The target is holo-[acyl-carrier-protein] synthase from Thermoflexales.

Target sequence: MIAIGVDILEIRRMEQAIARFGDRLLRRVFTPAERQACRGRVAEYAARFAAKEAVAKALGVGLRIMAREGIGFHDVEILPDHRGQPHVHLRGWAAERARVLGLKQWAVSMTHDGGFAIAVVASIGGLSSLDLPPEHRS

Starting minibinder, 69 residues: MDLIDISGWTPEQKKKKLEEVAKSFFENREEFKKAKTLKEKKEVLKQRAINLANYLMLIGGYDKARVNV

A model of the two together, with the target as the first chain:
Amino acid sequence: MIAIGVDILEIRRMEQAIARFGDRLLRRVFTPAERQACRGRVAEYAARFAAKEAVAKALGVGLRIMAREGIGFHDVEILPDHRGQPHVHLRGWAAERARVLGLKQWAVSMTHDGGFAIAVVASIGGLSSLDLPPEHRS
Amino acid sequence: MDLIDISGWTPEQKKKKLEEVAKSFFENREEFKKAKTLKEKKEVLKQRAINLANYLMLIGGYDKARVNV
Repeated sequence: MIAIGVDILEIRRMEQAIARFGDRLLRRVFTPAERQACRGRVAEYAARFAAKEAVAKALGVGLRIMAREGIGFHDVEILPDHRGQPHVHLRGWAAERARVLGLKQWAVSMTHDGGFAIAVVASIGGLSSLDLPPEHRS
Repeated sequence: MDLIDISGWTPEQKKKKLEEVAKSFFENREEFKKAKTLKEKKEVLKQRAINLANYLMLIGGYDKARVNV
């Protein structure tokens, strides 16, 4: 199975939300490591917000602030590796949802262009005909 | 382009479709640059996501995909 989630948002909307709600919003949505990786740059926050939404879309759920059935903002963490490439780290209910769906491998692309932040998330899991031993392919 | 169903496809059918998907990637990239509104950009991203899903099905041998934009 292949699952793809995409999100796009205006960077100005993230800027306005930060202006209105301040550091409380940043702590609510982003982990300490994510906030450190963003270095106060609004476009970086917007891209990671889009990536968290894209992960939720790939999992077929919403990001939930108050309900127990959704995934939380901190259940999805987007951090750079040693080369600066973003990686998806799942915890809690997001990790459990991925496990139930059999979605094991995750890739994310984030960009910001022309005042928009864009994230594309792809996940694969389960057996394809190429992964099965020959005796199981009938 | 819509999500494809590769059930029962020959290798030749898959190869031919891969060429179409590759062409669509190039076309979609130029369309994204031209799109100005959020709605226009989102529609192009939907097509790019479908192309990506089709590509992964073709090269990975997966017959199921879900795309949500």

All structures here were predicted, and every binding outcome was computed from their interfaces rather than measured.

## Variant 1: L38M and L45F

The L38M/L45F variant was built from the starting design and was predicted to be the weaker binder. Both positions lay in the binder's second helix. M38 rested against target I8 and F116, as the leucine had. F45 kept target V6 and I118 but traded I8 for V120. Elsewhere, binder Y62 gained a hydrogen bond to the backbone of target G125, while binder R66 lost one to target A58. The rigid ring may have fitted less well than leucine, though neither substitution was tested alone. The starting design remained the current lead.

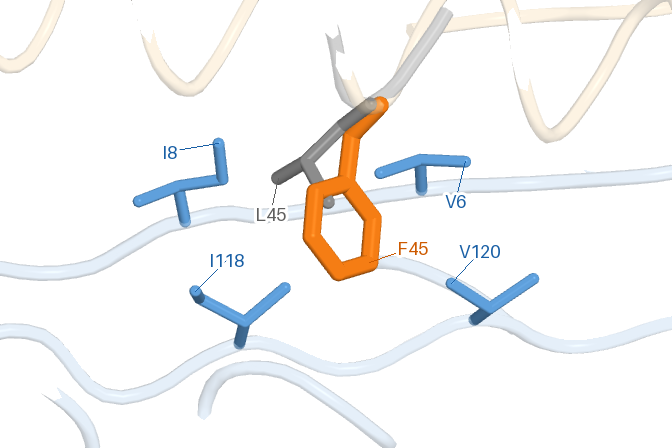
L45F, with the old side chain in gray, the new one in orange, and target V6, I8, I118 and V120 in blue. Dashes in these pictures mark polar contacts in a single prediction; the text follows the consensus of the predictions, so the two can differ.

## Variant 2: A22L and N54M

Incorporating A22L in the first helix and N54M in the second boosted predicted affinity. Neither position touched the target consistently, before or after. The gains appeared in the binder's second strand, where V67 settled against target I4 and N68 formed a hydrogen bond to the backbone of target K57. Larger hydrophobic side chains may have improved the binder's own packing, but the contacts offered no direct explanation. Both substitutions were carried forward.

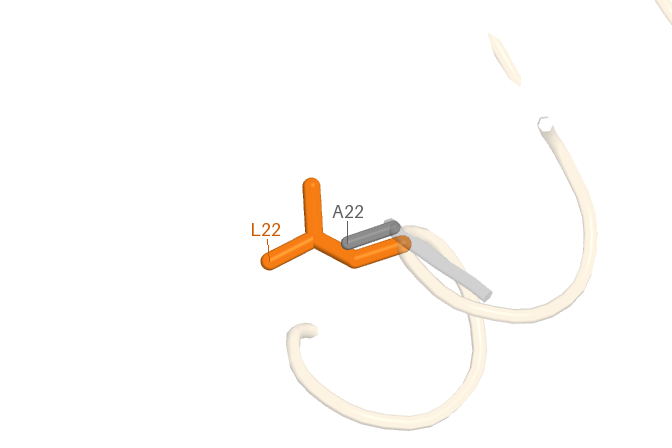
A22L on the binder, with no target residue near enough to be drawn.

## Variant 3: K42R and E43K

Carrying K42R and E43K, the binder formed a stronger modelled interaction than the current lead did. Within the second helix, R42 lay against target I8 just as the lysine had, and position 43 had no lasting target contact with either charge. Binder Y62 also picked up a contact with target I124. These small differences did not reveal which substitution helped, or why. The variant became the current lead.

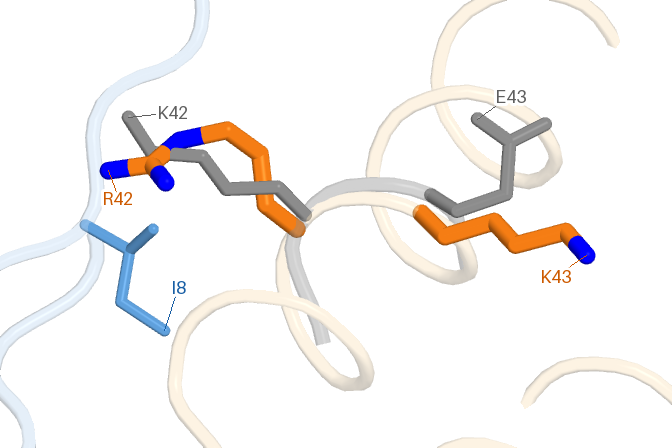
K42R and E43K, shown with target I8.

## Variant 4: L38I and R66S

Built from the current lead, the L38I/R66S variant was predicted to bind neither more strongly nor more weakly. I38 kept target I8 and F116 and added L9. In the binder's strand, S66 preserved the backbone hydrogen bonds to target I2 and I4 while removing a positive charge near target R97. Strands pair through their main chains, which probably explains how such a different side chain was tolerated. Neither substitution was kept.

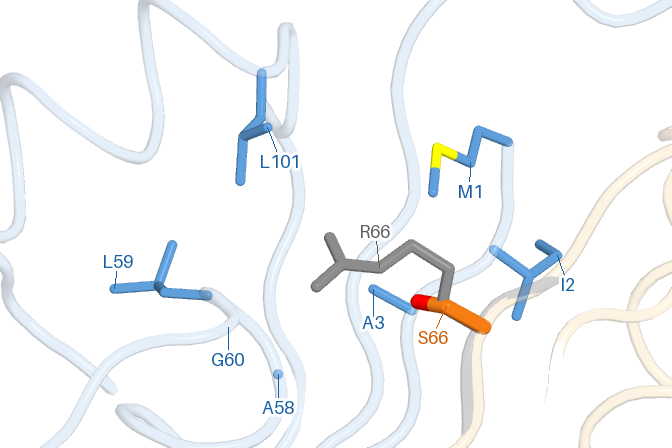
R66S among target residues including M1, I2, A3 and A58.

## Variant 5: Y62I and A65F

Incorporating Y62I and A65F sharply reduced predicted affinity. In the current lead, loop residue Y62 nestled against target M1, I2, I124 and S128, and strand residue A65 sat on target I2. The variant could not be placed reliably on the target, so its contacts were unknown. Removing a broad aromatic surface, crowding a site suited to alanine, or both could have been responsible. The pair was dropped.

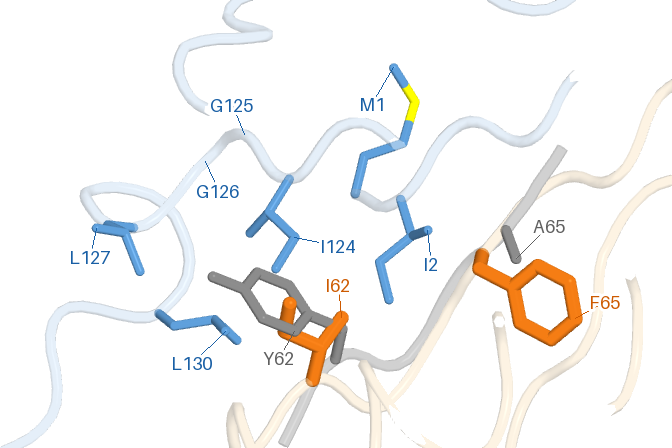
Y62I and A65F with target residues including M1, I2 and I124.

## Variant 6: A49D

With A49D, the binder's computed interaction was far weaker than that of the current lead. A49, in the second helix, had only grazed target I4 and V6, and the aspartate variant had no dependable binding arrangement. A carboxylate beside those hydrophobic residues would probably have to shed water with little compensation. Alanine stayed.

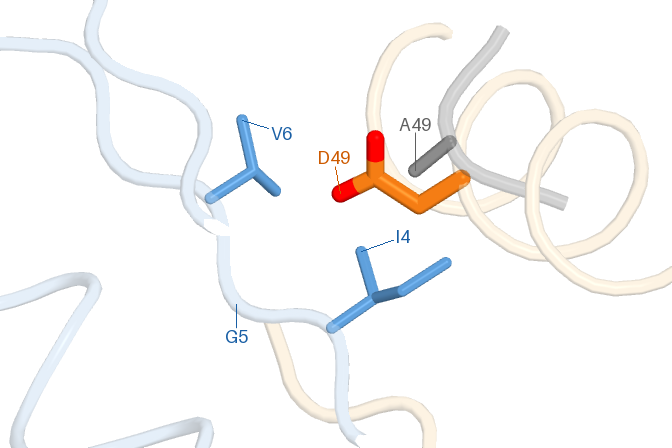
A49D beside target I4, G5 and V6.

## Variant 7: T37F

The T37F variant, made from the current lead, was the weaker binder in the prediction. T37 sat in the loop before the second helix and brushed target F116. Although two aromatic rings can pack well together, F37 found no consistent target contact. Threonine often caps the start of a helix, so the cost may have arisen within the binder itself. The substitution was discarded.

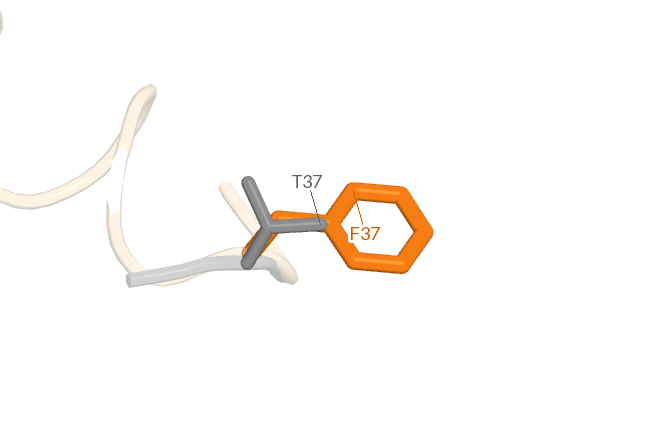
T37F, with no target residue close enough to appear.

## Variant 8: L38K and R42K

Introducing L38K and R42K left predicted affinity essentially unchanged. K38 still lay against target I8 and F116, plausibly using the hydrocarbon stretch of its side chain in place of leucine. K42 kept target I8, and binder K41 gained a salt bridge with target D113. Arginine therefore seemed dispensable at position 42, at least alongside K38. The current lead retained L38 and R42.

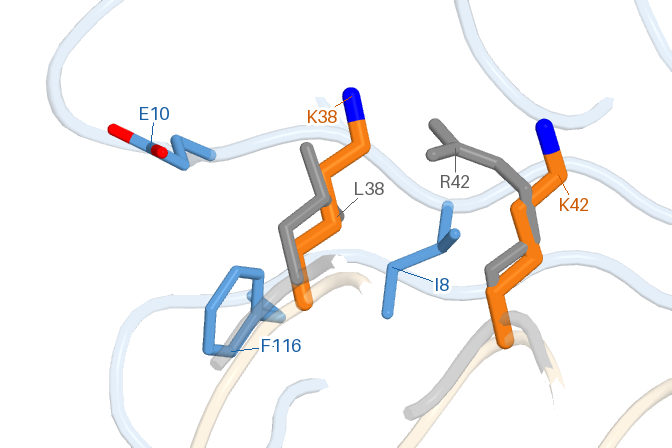
L38K and R42K with target I8, E10 and F116.

## Variant 9: A53Y

Carrying A53Y, the binder was expected to hold the target far more weakly than the current lead did. A53, in the second helix, had made only glancing contact with target I2 and I4. With tyrosine there, no trustworthy placement emerged. The alanine's light touch may have reflected a tight space with no room for a ring. A53 was retained.

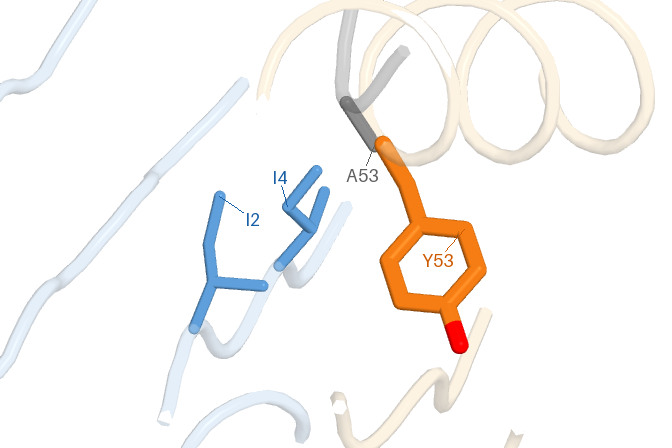
A53Y next to target I2 and I4.

## Variant 10: G60A and G61A

The G60A/G61A variant came out about level with the current lead in predicted binding. At the end of the second helix, the binder's G60 and G61 had used their backbones to hydrogen-bond with target S128 and S129, respectively. The alanines lost these bonds, and A61 only skimmed target L130.

The binder also shifted on the target. Its K14 replaced Y62 against target I124, its K15 bonded to the backbone of target W106, and its L18 met target A107. These contacts may have offset the losses. Both glycines stayed in the current lead.

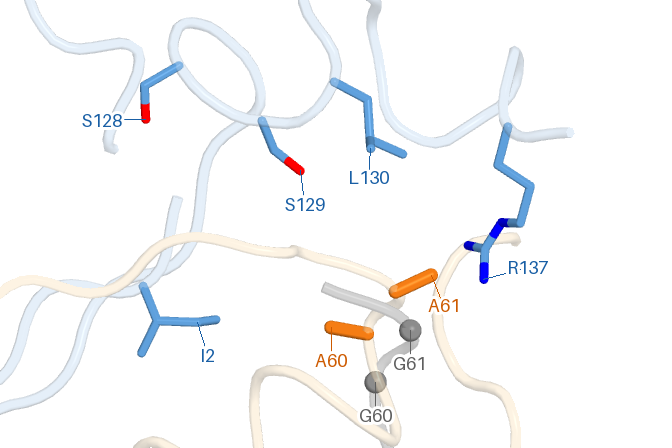
G60A and G61A with target I2, S128, S129, L130 and R137.

## Variant 11: L56A and M57L

Incorporating L56A and M57L lowered computed affinity. Both original residues, late in the second helix, had pressed against target I2. L57 maintained that contact, but A56 hardly reached it, and the hydrogen bonds from binder G60 and G61 to target S128 and S129 disappeared. Thinner hydrophobic cover over I2 may have loosened this end of the interface, although the two substitutions could not be judged separately. Neither was adopted.

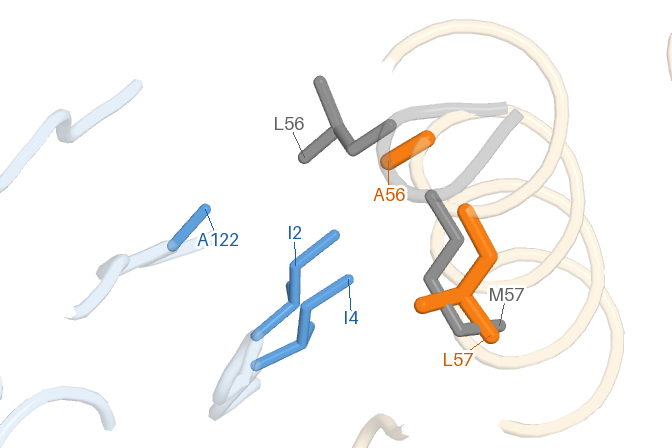
L56A and M57L with target I2, I4 and A122.

## Variant 12: R48F

With R48F, the binder formed a stronger predicted interaction than the current lead did. R48, in the middle of the second helix, had no stable partner on the target, whereas F48 packed against target V120. Replacing a flexible, charged side chain with a nonpolar ring likely extended the hydrophobic face formed by binder L45 and L52, a helical turn to either side. As the only change, R48F could take the credit, and it joined the current lead.

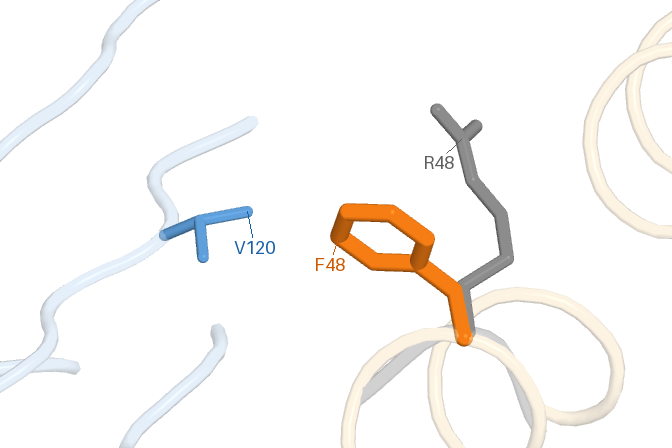
R48F alongside target V120.

## Variant 13: A53W

Built on that new lead, the A53W variant was predicted to be a far weaker binder. Tryptophan made fuller contact with target I2 and I4 than alanine had, and binder A49 now met target V6. However, binder M57 lost target I2, and binder G60 and G61 lost their hydrogen bonds to target S128. The large ring apparently acted as a wedge, gaining local contact while displacing the end of the helix. It was not kept.

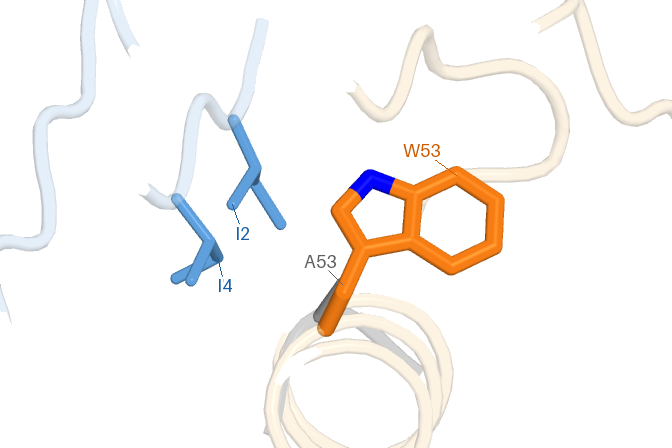
A53W with target I2 and I4.

## Variant 14: Y62S

Introducing Y62S reduced modelled affinity. The loop tyrosine had contacted target M1, I2 and S128. Serine still touched I2 and made a hydrogen bond to the backbone of M1, but binder G60 and G61 lost bonds to target S128 and S129. This suggested that the ring both supplied packing surface and helped position the neighboring glycines. The current lead kept Y62.

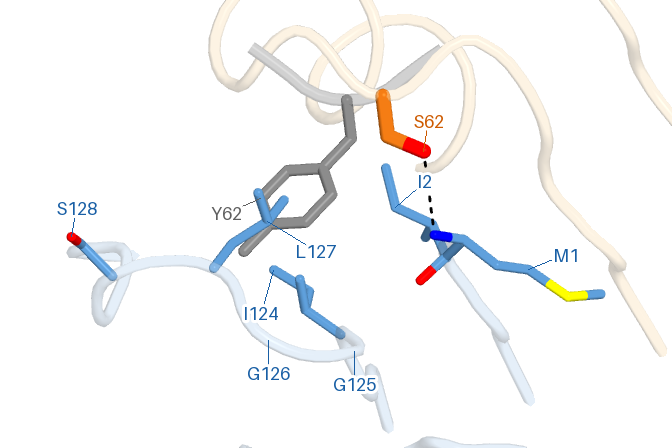
Y62S with target M1, I2 and the stretch from I124 to S128.

## Variant 15: K64F and N68D

Carrying K64F and N68D, the binder roughly matched the current lead in predicted strength. Both strand positions kept their backbone hydrogen bonds, F64 with target I2 and D68 with target I4 and V6. D68 still leaned on target K57 but no longer bonded to its backbone, and binder R66 was no longer near the like-charged target R97. Once again, main-chain pairing seemed to matter more than side-chain identity. The current lead was unchanged.

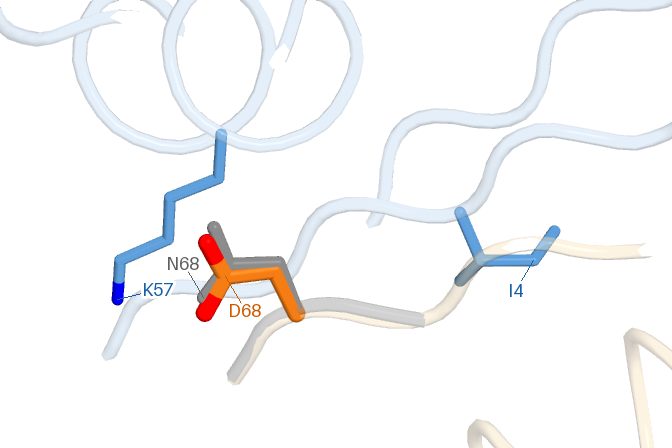
N68D with target I4 and K57.

## Variant 16: A53L and I59M

The A53L/I59M variant, with both changes in the second helix, was computed to bind far more weakly than the current lead. L53 packed against target I2 and I4, while M59 gave up the isoleucine's faint contact with target L130. Binder L45 and A49 gained contacts with target D7 and V6, but binder F48, M57 and G60 lost theirs with target V120, I2 and S128, respectively. The resemblance to A53W pointed to crowding at position 53, though I59M may have contributed. Both were set aside.

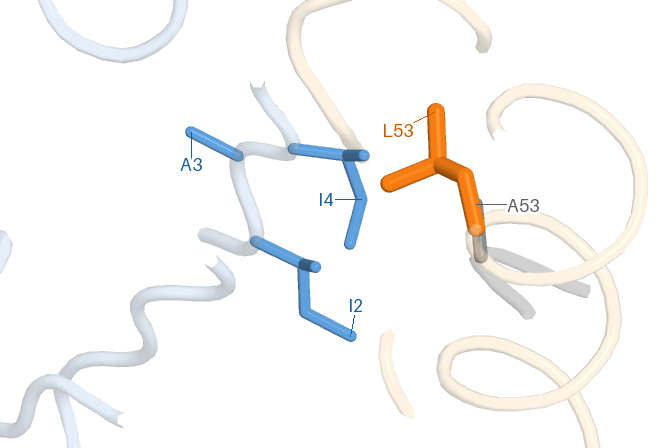
A53L beside target I2, A3 and I4.

## Variant 17: I59Y and A65V

Incorporating I59Y and A65V caused a large drop in predicted affinity. On the helix, Y59 found no regular partner where isoleucine had brushed target L130. On the strand, V65 still touched target I2. Binder A49 gained target V6, but binder M57 lost target I2, and both binder glycines at 60 and 61 lost their bonds to target S128. A branched residue at 65 may have crowded this region, consistent with the variant containing A65F, but neither change was isolated. The current lead stood.

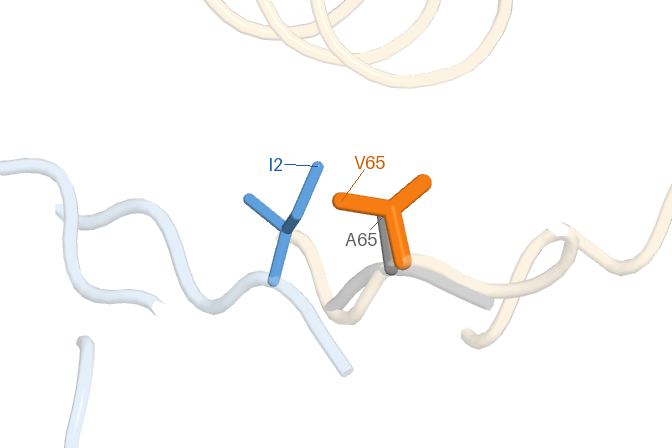
A65V next to target I2.

## What this target wants from a binder

The best design overall was variant 12, which combined A22L, K42R, E43K, R48F and N54M. It was predicted to bind far better than the starting design, and its interface was modelled with confidence.

Final sequence: MDLIDISGWTPEQKKKKLEEVLKSFFENREEFKKAKTLKEKRKVLKQFAINLAMYLMLIGGYDKARVNV

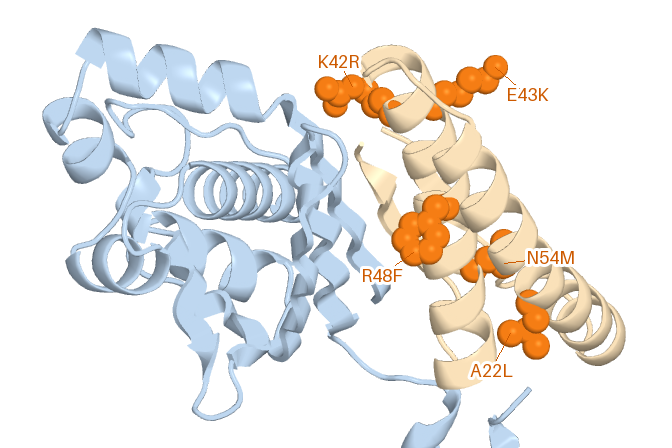
The final complex, with the target in pale blue, the binder in pale orange and the side chains that differ from the start as orange spheres.

The predictions favored a binder that paired a strand with target I2, I4 and V6 and covered the adjoining hydrophobic surface with a helix. Binder positions 64, 66 and 68 supplied the backbone bonds and tolerated the different side chains tried. Along the helix, the favored design used nonpolar L45, F48, L52, L56 and M57, with F48 against target V120 providing the one gain traced to a single substitution. Binder positions 38, 41 and 42 covered target I8, where an aliphatic stretch seemed sufficient even with a charged tip. In the final model, R42 also formed a salt bridge with target D7. Binder L22, K43 and M54 arrived in favorable pairs without steadily touching the target.

In the binder's loop, the predictions preferred tyrosine over serine at 62. Glycines at 60 and 61 bonded to target S128 and S129, although alanines did about as well in a shifted arrangement.

The changes to avoid, according to the predictions, were a negative charge at binder position 49, extra bulk at 53 and probably 65, and phenylalanine at 37. Paired substitutions also cast doubt on enlarging L45, trimming L56 or replacing I59. Where the binder lay close to the target's first strand, alanine fared better than every larger residue tried.